# Reworking an Antibody Interface, One Replacement at a Time

The target is a lysozyme inhibitor LprI-like N-terminal domain-containing protein from Bacteroidota. The binder is an antibody Fv, one heavy-chain and one light-chain variable domain, with each chain numbered sequentially from its first residue.

Target sequence: MAQRMKIDNTIVGMNKAIQEMSSAYDQLLNKYYNRLLKLLKPQDKATLVTTQKDWLQFRDTESKLIRTLSKDEYSGGGTIKSNIITSSYADLVVKRCIDIFNYYNNIVQSSK

Starting design, heavy-chain then light-chain: VH: EVQLVQSGAEVKKPGESLRISCKGSGYNINHYYISWVRQMPGKGLEWMGRIHLSDSDTNYSPSFQGHVTLSADKSISTAYLQWSSLKASDTAIYYCARQPGLGISELDSWGQGTLVTVSS VL: DIQMTQSPSSLSASVGDRVTITCRASQSIDYNLNWYQQKPGKAPKLLIYAALFRESGVPSRFSGRLSGTDFTLTISSLQPEDFATYYCQQGESPAHTFGQGTKVEIK

The two are predicted to dock like this:
Amino acid sequence: MAQRMKIDNTIVGMNKAIQEMSSAYDQLLNKYYNRLLKLLKPQDKATLVTTQKDWLQFRDTESKLIRTLSKDEYSGGGTIKSNIITSSYADLVVKRCIDIFNYYNNIVQSSK
Amino acid sequence: EVQLVQSGAEVKKPGESLRISCKGSGYNINHYYISWVRQMPGKGLEWMGRIHLSDSDTNYSPSFQGHVTLSADKSISTAYLQWSSLKASDTAIYYCARQPGLGISELDSWGQGTLVTVSS
Amino acid sequence: DIQMTQSPSSLSASVGDRVTITCRASQSIDYNLNWYQQKPGKAPKLLIYAALFRESGVPSRFSGRLSGTDFTLTISSLQPEDFATYYCQQGESPAHTFGQGTKVEIK
Repeated sequence: MAQRMKIDNTIVGMNKAIQEMSSAYDQLLNKYYNRLLKLLKPQDKATLVTTQKDWLQFRDTESKLIRTLSKDEYSGGGTIKSNIITSSYADLVVKRCIDIFNYYNNIVQSSK
Repeated sequence: EVQLVQSGAEVKKPGESLRISCKGSGYNINHYYISWVRQMPGKGLEWMGRIHLSDSDTNYSPSFQGHVTLSADKSISTAYLQWSSLKASDTAIYYCARQPGLGISELDSWGQGTLVTVSS
Repeated sequence: DIQMTQSPSSLSASVGDRVTITCRASQSIDYNLNWYQQKPGKAPKLLIYAALFRESGVPSRFSGRLSGTDFTLTISSLQPEDFATYYCQQGESPAHTFGQGTKVEIK
């Protein structure tokens, strides 16, 4: 009883920490996307808007694929599956945030 | 299919409390903001605020700050709009709508609306 | 807060007419402007996003344009099903302010 409750709390704690990290990068992505958008000339803003819309669609379909591949028939099951799904989502958002920041930073650095 | 289903119409008296709901399906609601929009009888749309279901990150319109409370229960994919003390001027249709965030501002899916009538 | 001034408040037009609706933002909002269509008794529906782009399923007669802080929605050839109220909404600030609305009536 006590050991099972300790294991359950550890898994819940890991998921919470992963979600808090993902939410922070969501906010950072929003910040640097809007900064990048403001730096672009009008004809080039459309490219960024389109690319971000397409990335959202990719994020949603990739998240669905990750959930599909986490089924017992492909992964063997277990309680750690929710952590894998949450972590994989966070990875998508973190990578996009880093890419958008680098696009922004490269423009800022080049104009110095 | 993305769907937002709101709780049913409400008839209330001034001073009563109320909580209405917006339940999402067909997508992972925890990845999105839910915005609330008021439409008073014969009037336009008014943005009230939004909440992100993953962490309850909340933004209020200055006109509604302190007047309503936004909350969520991510375990059942549900967002809530709540009044502690209704006024007759709260009579309106209340919509919930989905916003992706991540630099994307449009409200791409809408609930059917909840009519709230406040009269003595 | 960013104010959106929408005009006209209403208009009457015939089927086949070209209709133009204007929103002005009180400050720069770049391309962060969305247009919605609302028919009586129905929830609003996204029509145009990022000032220029039609949402999936929106007919090509609908188009958006901008110049500075002035935004327009144009219906090139008004159809009977276009009788509705149209709203602009800025997405630059978190407070996502709406315009007052434009009611389009068929003569």

The site lies on target helices and offers three kinds of surface: lysines (Lys38, Lys45, Lys53), acidic and polar residues (Asp26, Asn30, Asp60), and greasy patches around Leu56 and Val49. In the starting design, heavy-chain Tyr32 hydrogen-bonded to target Arg59 and Asp60, while heavy-chain Leu102 and Ile104 covered target Leu56. Heavy-chain Glu106 formed a salt bridge with target Lys53, and light-chain Glu92 formed one with target Lys38. Light-chain Phe53 rested on target Ala46 and Val49.

Every structure here was computed, and so was every verdict on binding; nothing was measured. Each mutant was built from the best design so far and compared with it.

1. In the heavy-chain G103S mutant, the interaction with the target was predicted to be weakened. Gly103, in CDR-H3, had made a backbone hydrogen bond to target Asn30. With serine there, the model could not place the residue reliably, so the contacts do not explain the loss. The starting design remained the best design so far.

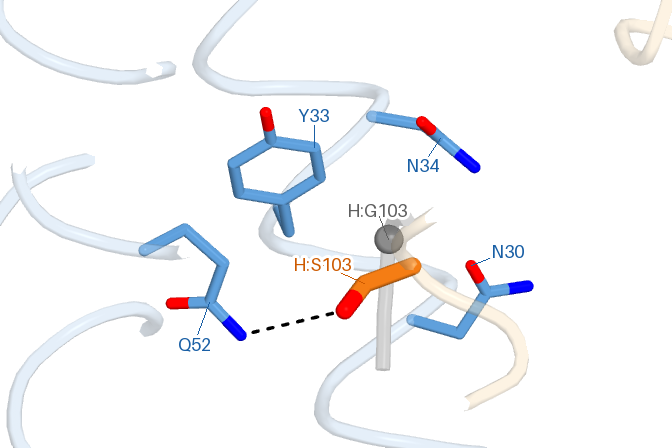
Heavy-chain G103S, with the old side chain in gray, the new one in orange, and target residues Asn30, Tyr33, Asn34 and Gln52 in blue. Only one of the repeated predictions is pictured each time, with dashes for its possible hydrogen bonds; some don't hold up in repeat predictions, and the text doesn't count them.

2. When heavy-chain H31N was introduced, what we saw was tighter predicted binding. His31, in CDR-H1, had rested on target Tyr89. Asn31 kept that contact, added packing on target Arg59 and a backbone hydrogen bond to it, and hydrogen-bonded to target Asp60. The whole pose also shifted, and heavy-chain Arg50 gained a salt bridge with target Asp26. A small polar side chain probably suits this charged corner. H31N was carried forward.

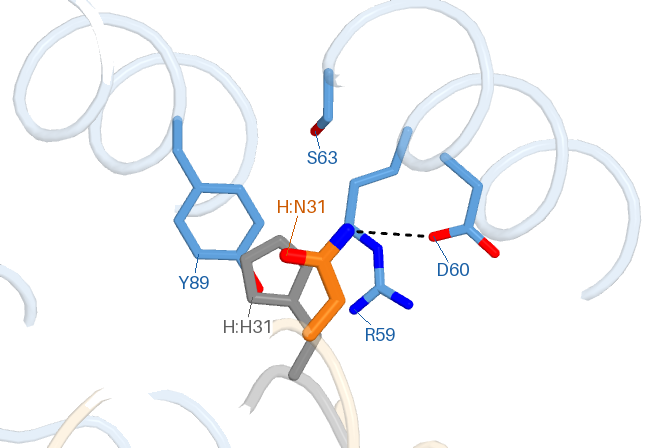
Heavy-chain H31N beside target residues Arg59, Asp60, Ser63 and Tyr89.

3. Entry heavy-chain N28P/S105H — effect: predicted favorable for binding. In CDR-H1, Asn28 had hydrogen-bonded to the backbone of target Asp60; Pro28 instead packed against that residue. In CDR-H3, Ser105 had made no lasting contact, whereas His105 hydrogen-bonded to target Asn30. The new polar contact may have helped, but the two replacements were not separated. Both were carried forward.

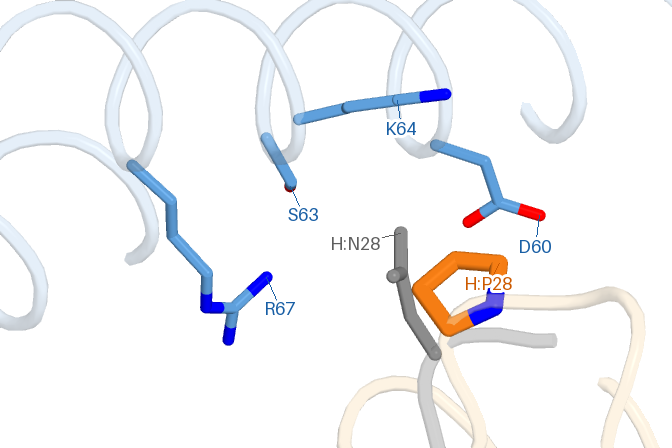
Heavy-chain N28P beside target residues Asp60, Ser63, Lys64 and Arg67.

4. In the mutant combining heavy-chain N59W/G101H/G103Y with light-chain N32T, the interaction with the target was predicted to be greatly weakened. The three heavy-chain residues had only grazed the target: Asn59 (CDR-H2) at Ser23, and Gly101 and Gly103 (CDR-H3) around Asp26 and its neighbors. Light-chain Asn32, in CDR-L1, had hydrogen-bonded to target Asn34. None of the four new residues could be placed with confidence. Three much larger side chains may have been hard to accommodate, though no single replacement can be blamed. The best design so far was unchanged.

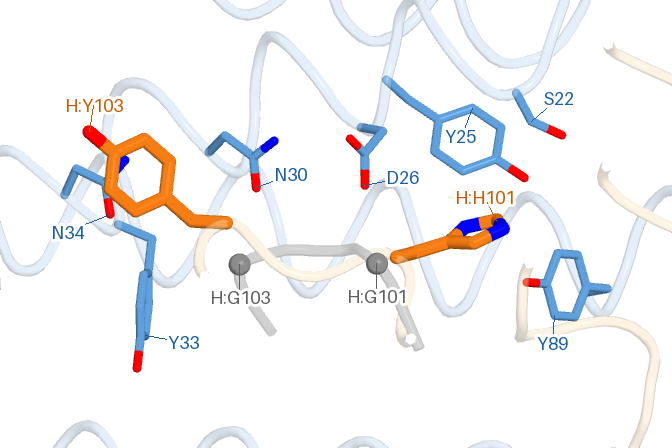
Heavy-chain G103Y and G101H, laid onto the earlier design's pose, near target residues Ser22, Tyr25, Asp26, Asn30, Tyr33, Asn34 and Tyr89.

5. When heavy-chain P28D/R50N was introduced, what we saw was looser predicted binding. Pro28 had packed on target Asp60; Asp28 formed a salt bridge with target Arg67 instead. Arg50, in CDR-H2, had been paired with target Asp26, and Asn50, which has no charge, touched nothing steadily. The backbone bond from heavy-chain Asn31 to target Arg59 also disappeared. Perhaps the new salt bridge did not repay the combined losses. Neither replacement was kept.

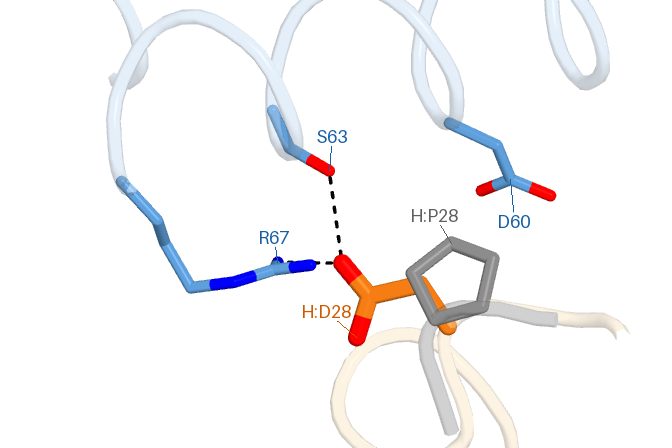
Heavy-chain P28D beside target residues Asp60, Ser63 and Arg67.

6. Entry heavy-chain D57G — effect: predicted roughly neutral for binding. Asp57, in CDR-H2, had packed on target Met21 and Ser23 and hydrogen-bonded to Ser23. Gly57, lacking a side chain, lost all of this, and the Arg50 salt bridge with target Asp26 went too. In exchange, heavy-chain Tyr33 hydrogen-bonded to Asp26 and Leu102 packed on it. These gains may have offset the losses. Asp57 stayed in the best design so far.

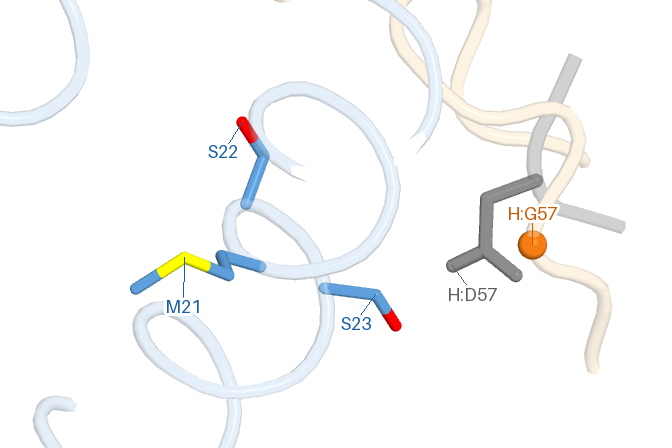
Heavy-chain D57G beside target residues Met21, Ser22 and Ser23.

7. In the heavy-chain L102I mutant, the interaction with the target was predicted to be greatly weakened. Leu102, in CDR-H3, had packed on target Tyr25, Leu29, Trp55, Leu56 and Val93, with backbone hydrogen bonds to Asp26 and Gln52. Ile102 still packed on Leu29 and Trp55 but lost Leu56 and the backbone bond to Asp26. Both side chains are greasy, so polarity is not the reason; the lost backbone bond may be part of it. Leu102 was retained.

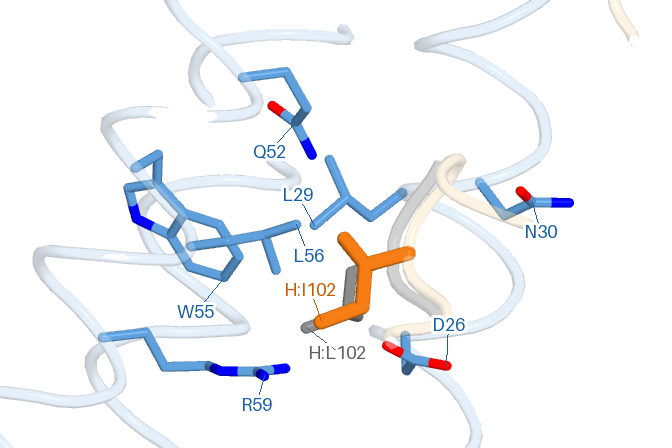
Heavy-chain L102I beside target residues Asp26, Leu29, Asn30, Gln52, Trp55, Leu56 and Arg59.

8. When light-chain A50S was introduced, what we saw was nearly steady predicted binding. Ala50, in CDR-L2, had only brushed target Val49, and Ser50 made no lasting contact. Such a small change to so slight a contact probably had little to disturb. The best design so far kept Ala50.

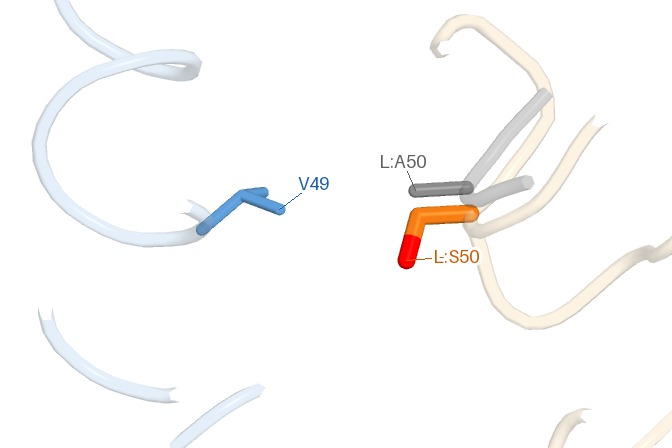
Light-chain A50S beside target residue Val49.

9. Entry light-chain Y49V — effect: predicted roughly neutral for binding. Tyr49, a framework residue, had packed on target Val49 and Lys53. The smaller valine merely grazed Lys53. Meanwhile light-chain Glu55 formed a salt bridge with Lys53, which may have compensated. Tyr49 was kept.

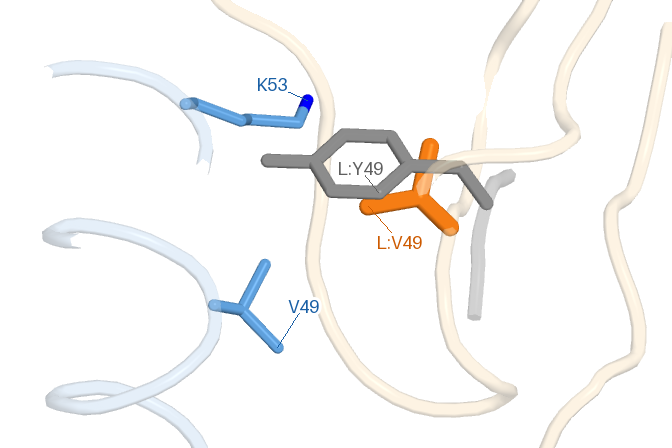
Light-chain Y49V beside target residues Val49 and Lys53.

10. In the heavy-chain Y32F/Y33M mutant, the interaction with the target was predicted to be greatly weakened. Both positions are in CDR-H1. Tyr32 had hydrogen-bonded to target Asp60 and packed on it, while Tyr33 had skimmed target Ser22, Ser23 and Asp26. Neither new residue could be placed with confidence. Phenylalanine cannot replace tyrosine's hydrogen bond, which may matter here, but the pair was not separated. Both tyrosines were retained.

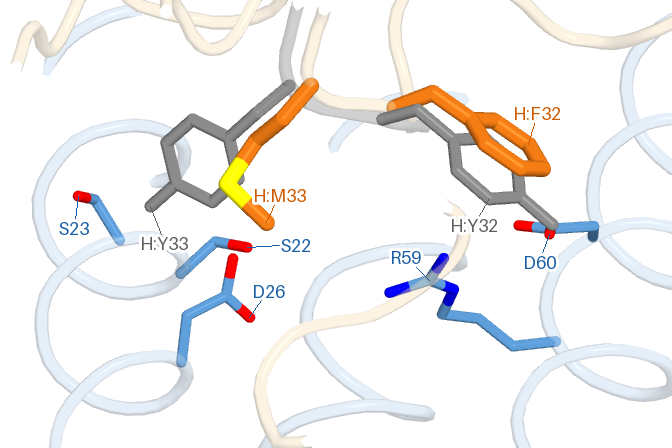
Heavy-chain Y32F and Y33M beside target residues Ser22, Ser23, Asp26, Arg59 and Asp60.

11. When heavy-chain N30T/D57Y/I104M was introduced together with light-chain N32Q, what we saw was tighter predicted binding. Residue 30 had no steady contact before or after. Asp57 had bonded to and packed on target Ser23; Tyr57 packed on Ser23 and Gln27. Met104, in CDR-H3, kept Ile104's packing on target Gln52 and Leu56 but not on Lys53, and light-chain Gln32 preserved the hydrogen bond to Asn34. The Arg50 salt bridge with target Asp26 was lost. Tyrosine's larger surface may have helped, but the credit cannot be divided. All four replacements were carried forward.

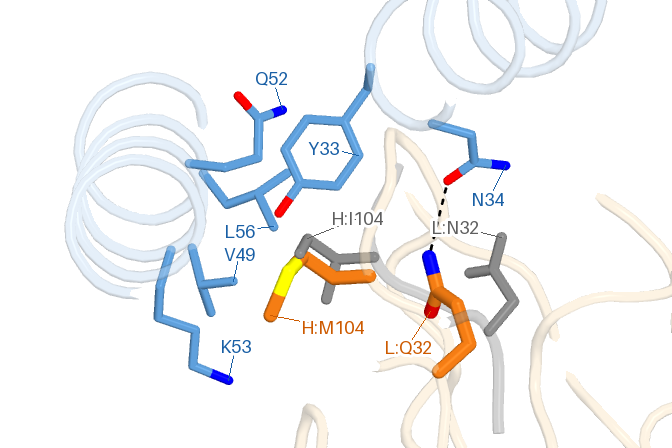
Heavy-chain I104M and light-chain N32Q beside target residues Tyr33, Asn34, Val49, Gln52, Lys53 and Leu56.

12. Entry heavy-chain L102G — effect: predicted favorable for binding. Leu102 had packed on target Asp26, Leu29, Trp55 and Leu56. Gly102 gave up that packing but kept both backbone hydrogen bonds, to Asp26 and Gln52. Elsewhere, heavy-chain Thr30 bonded to target Arg67, and Pro100 packed on Leu56 and made a backbone bond to Arg59. Those backbone bonds may count for more here than a greasy side chain. L102G was carried forward.

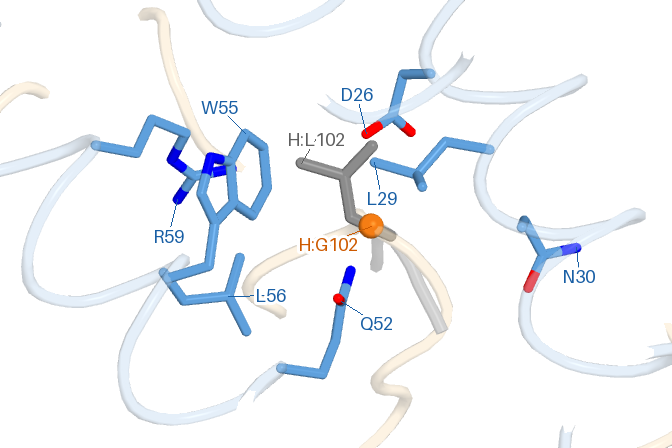
Heavy-chain L102G beside target residues Asp26, Leu29, Asn30, Gln52, Trp55, Leu56 and Arg59.

13. In the light-chain A95P mutant, the interaction with the target was predicted to be largely preserved. Residue 95, in CDR-L3, met no target residue steadily as alanine or as proline, which probably explains the small effect. The best design so far kept Ala95.

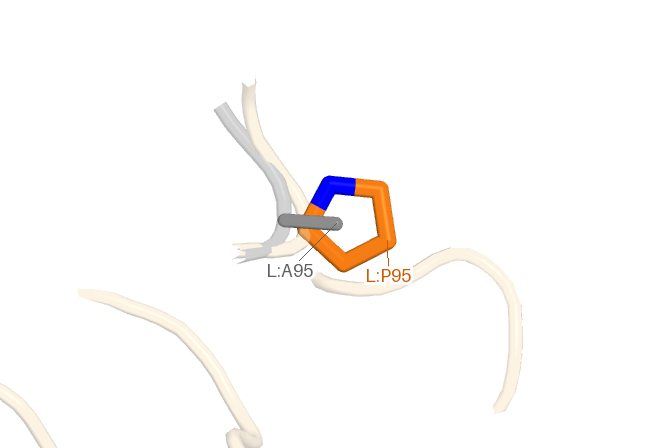
Light-chain A95P, with no target residue close enough to be drawn.

14. When heavy-chain Y57H/G103T was introduced, what we saw was looser predicted binding. Tyr57 had hydrogen-bonded to and packed on target Gln27; His57 only skimmed it. Thr103 gained packing on target Leu29, Asn30, Tyr33 and Gln52, plus a hydrogen bond to Gln52. Yet Gly102 lost its backbone bond to Gln52, and His105 its bond to Asn30. The added contacts may have come at the expense of neighboring ones. Neither replacement was kept.

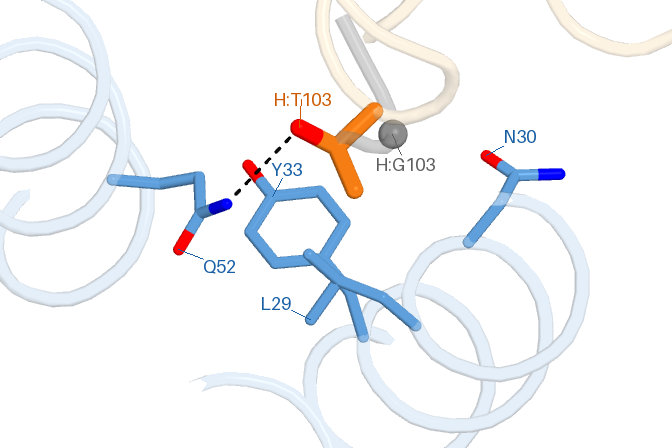
Heavy-chain G103T beside target residues Leu29, Asn30, Tyr33 and Gln52.

15. Entry heavy-chain Y32F/Y57D/P100F with light-chain Y49F — effect: predicted strongly unfavorable for binding. Phe32 still packed on target Asp60 but lost the hydrogen bond. Asp57 kept the bond to target Gln27 without the packing. Phe100 stayed on Leu56 but lost the backbone bond to Arg59, while light-chain Phe49 remained against Lys53. The lost polar contacts may have contributed, in shares that cannot be assigned. All four replacements were dropped.

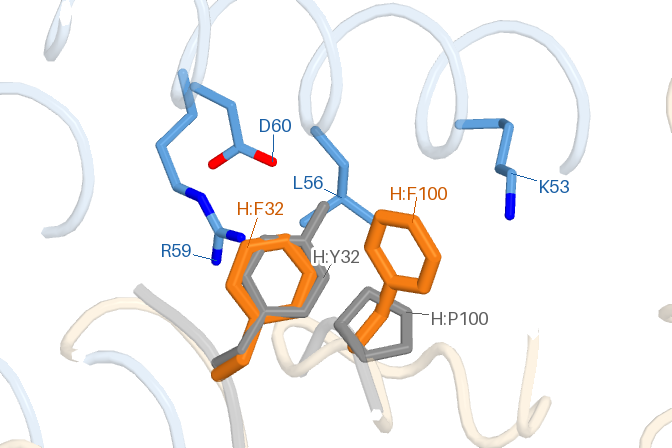
Heavy-chain P100F and Y32F beside target residues Lys53, Leu56, Arg59 and Asp60.

16. In the mutant combining heavy-chain G103S with light-chain Y31I, the interaction with the target was predicted to be largely preserved. Ser103 packed on target Tyr33 and Gln52 and hydrogen-bonded to Gln52. In CDR-L1, Tyr31 had hydrogen-bonded to the backbone of target Pro42 and packed on Lys45; Ile31 lost the bond but packed on Leu37 and Lys45. Gains and losses may have balanced. Gly103 and Tyr31 were retained.

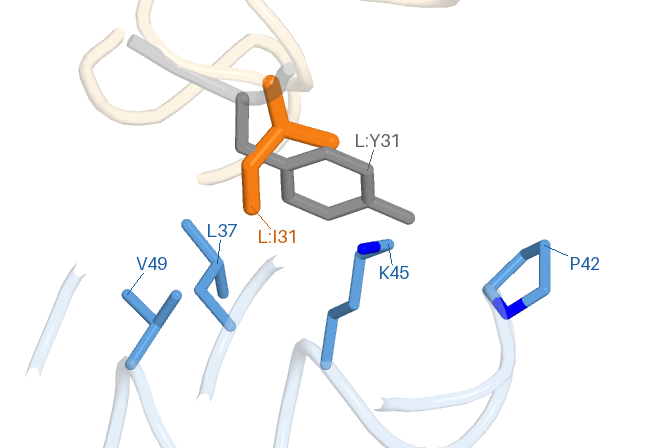
Light-chain Y31I beside target residues Leu37, Pro42, Lys45 and Val49.

17. When heavy-chain L53M was introduced, what we saw was nearly steady predicted binding. Residue 53, in CDR-H2, had no lasting target contact in either form, and the swap was between two greasy side chains, so a small effect is unsurprising. Leu53 was kept.

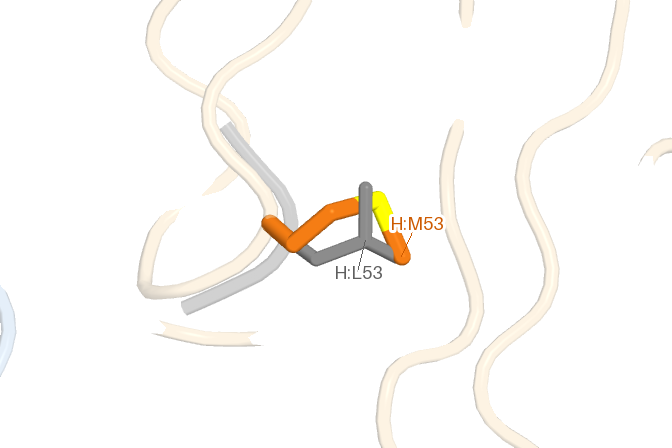
Heavy-chain L53M, with no target residue close enough to be drawn.

The best design overall was the one reached with L102G. It carries heavy-chain N28P/N30T/H31N/D57Y/L102G/I104M/S105H and light-chain N32Q, and its predicted binding was far better than the starting design's.

Final design, heavy-chain then light-chain: VH: EVQLVQSGAEVKKPGESLRISCKGSGYPITNYYISWVRQMPGKGLEWMGRIHLSDSYTNYSPSFQGHVTLSADKSISTAYLQWSSLKASDTAIYYCARQPGGGMHELDSWGQGTLVTVSS VL: DIQMTQSPSSLSASVGDRVTITCRASQSIDYQLNWYQQKPGKAPKLLIYAALFRESGVPSRFSGRLSGTDFTLTISSLQPEDFATYYCQQGESPAHTFGQGTKVEIK

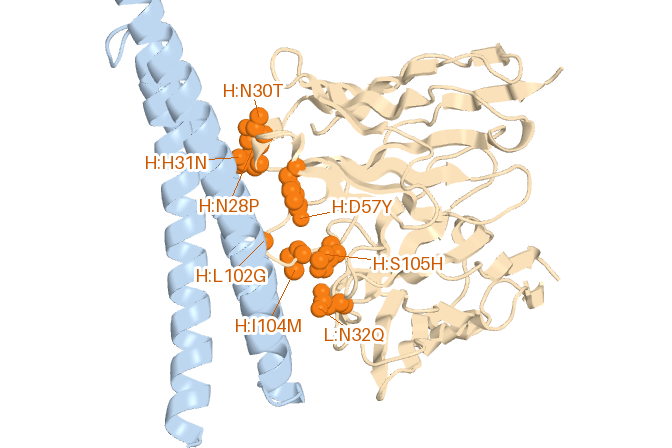
The whole final complex, target pale blue and binder pale orange, with side chains that differ from the start as orange spheres.

What does this target want from a binder? Around target Arg59 and Asp60, the predictions favor a small polar residue at heavy-chain 31, where asparagine improved on histidine by itself. They also favor keeping tyrosine at heavy-chain 32: both mutants with phenylalanine there fared far worse, though other replacements came along each time.

In CDR-H3, heavy-chain 102 seems to serve mainly through its backbone. Glycine was favored and isoleucine strongly disfavored, although the two were tried in different backgrounds. At heavy-chain 103, glycine is the safest choice: no replacement improved the design, and serine's result varied with its surroundings. Histidine at 105 and tyrosine at 57 belong to favored combinations, so their individual worth is unproven.

Against the target's lysines, the final model places acidic side chains: heavy-chain Glu106 at Lys53, and light-chain Glu92 and Asp30 at Lys38 and Lys45. Opposite charges make these sensible to keep, though none was tested by replacement. Light-chain 49, 50 and 95 and heavy-chain 53 tolerated their single replacements, leaving some freedom there. What to avoid, on these predictions, is isoleucine at heavy-chain 102 and, less certainly, crowding CDR-H3 with bulky side chains or giving up the hydrogen bond of Tyr32.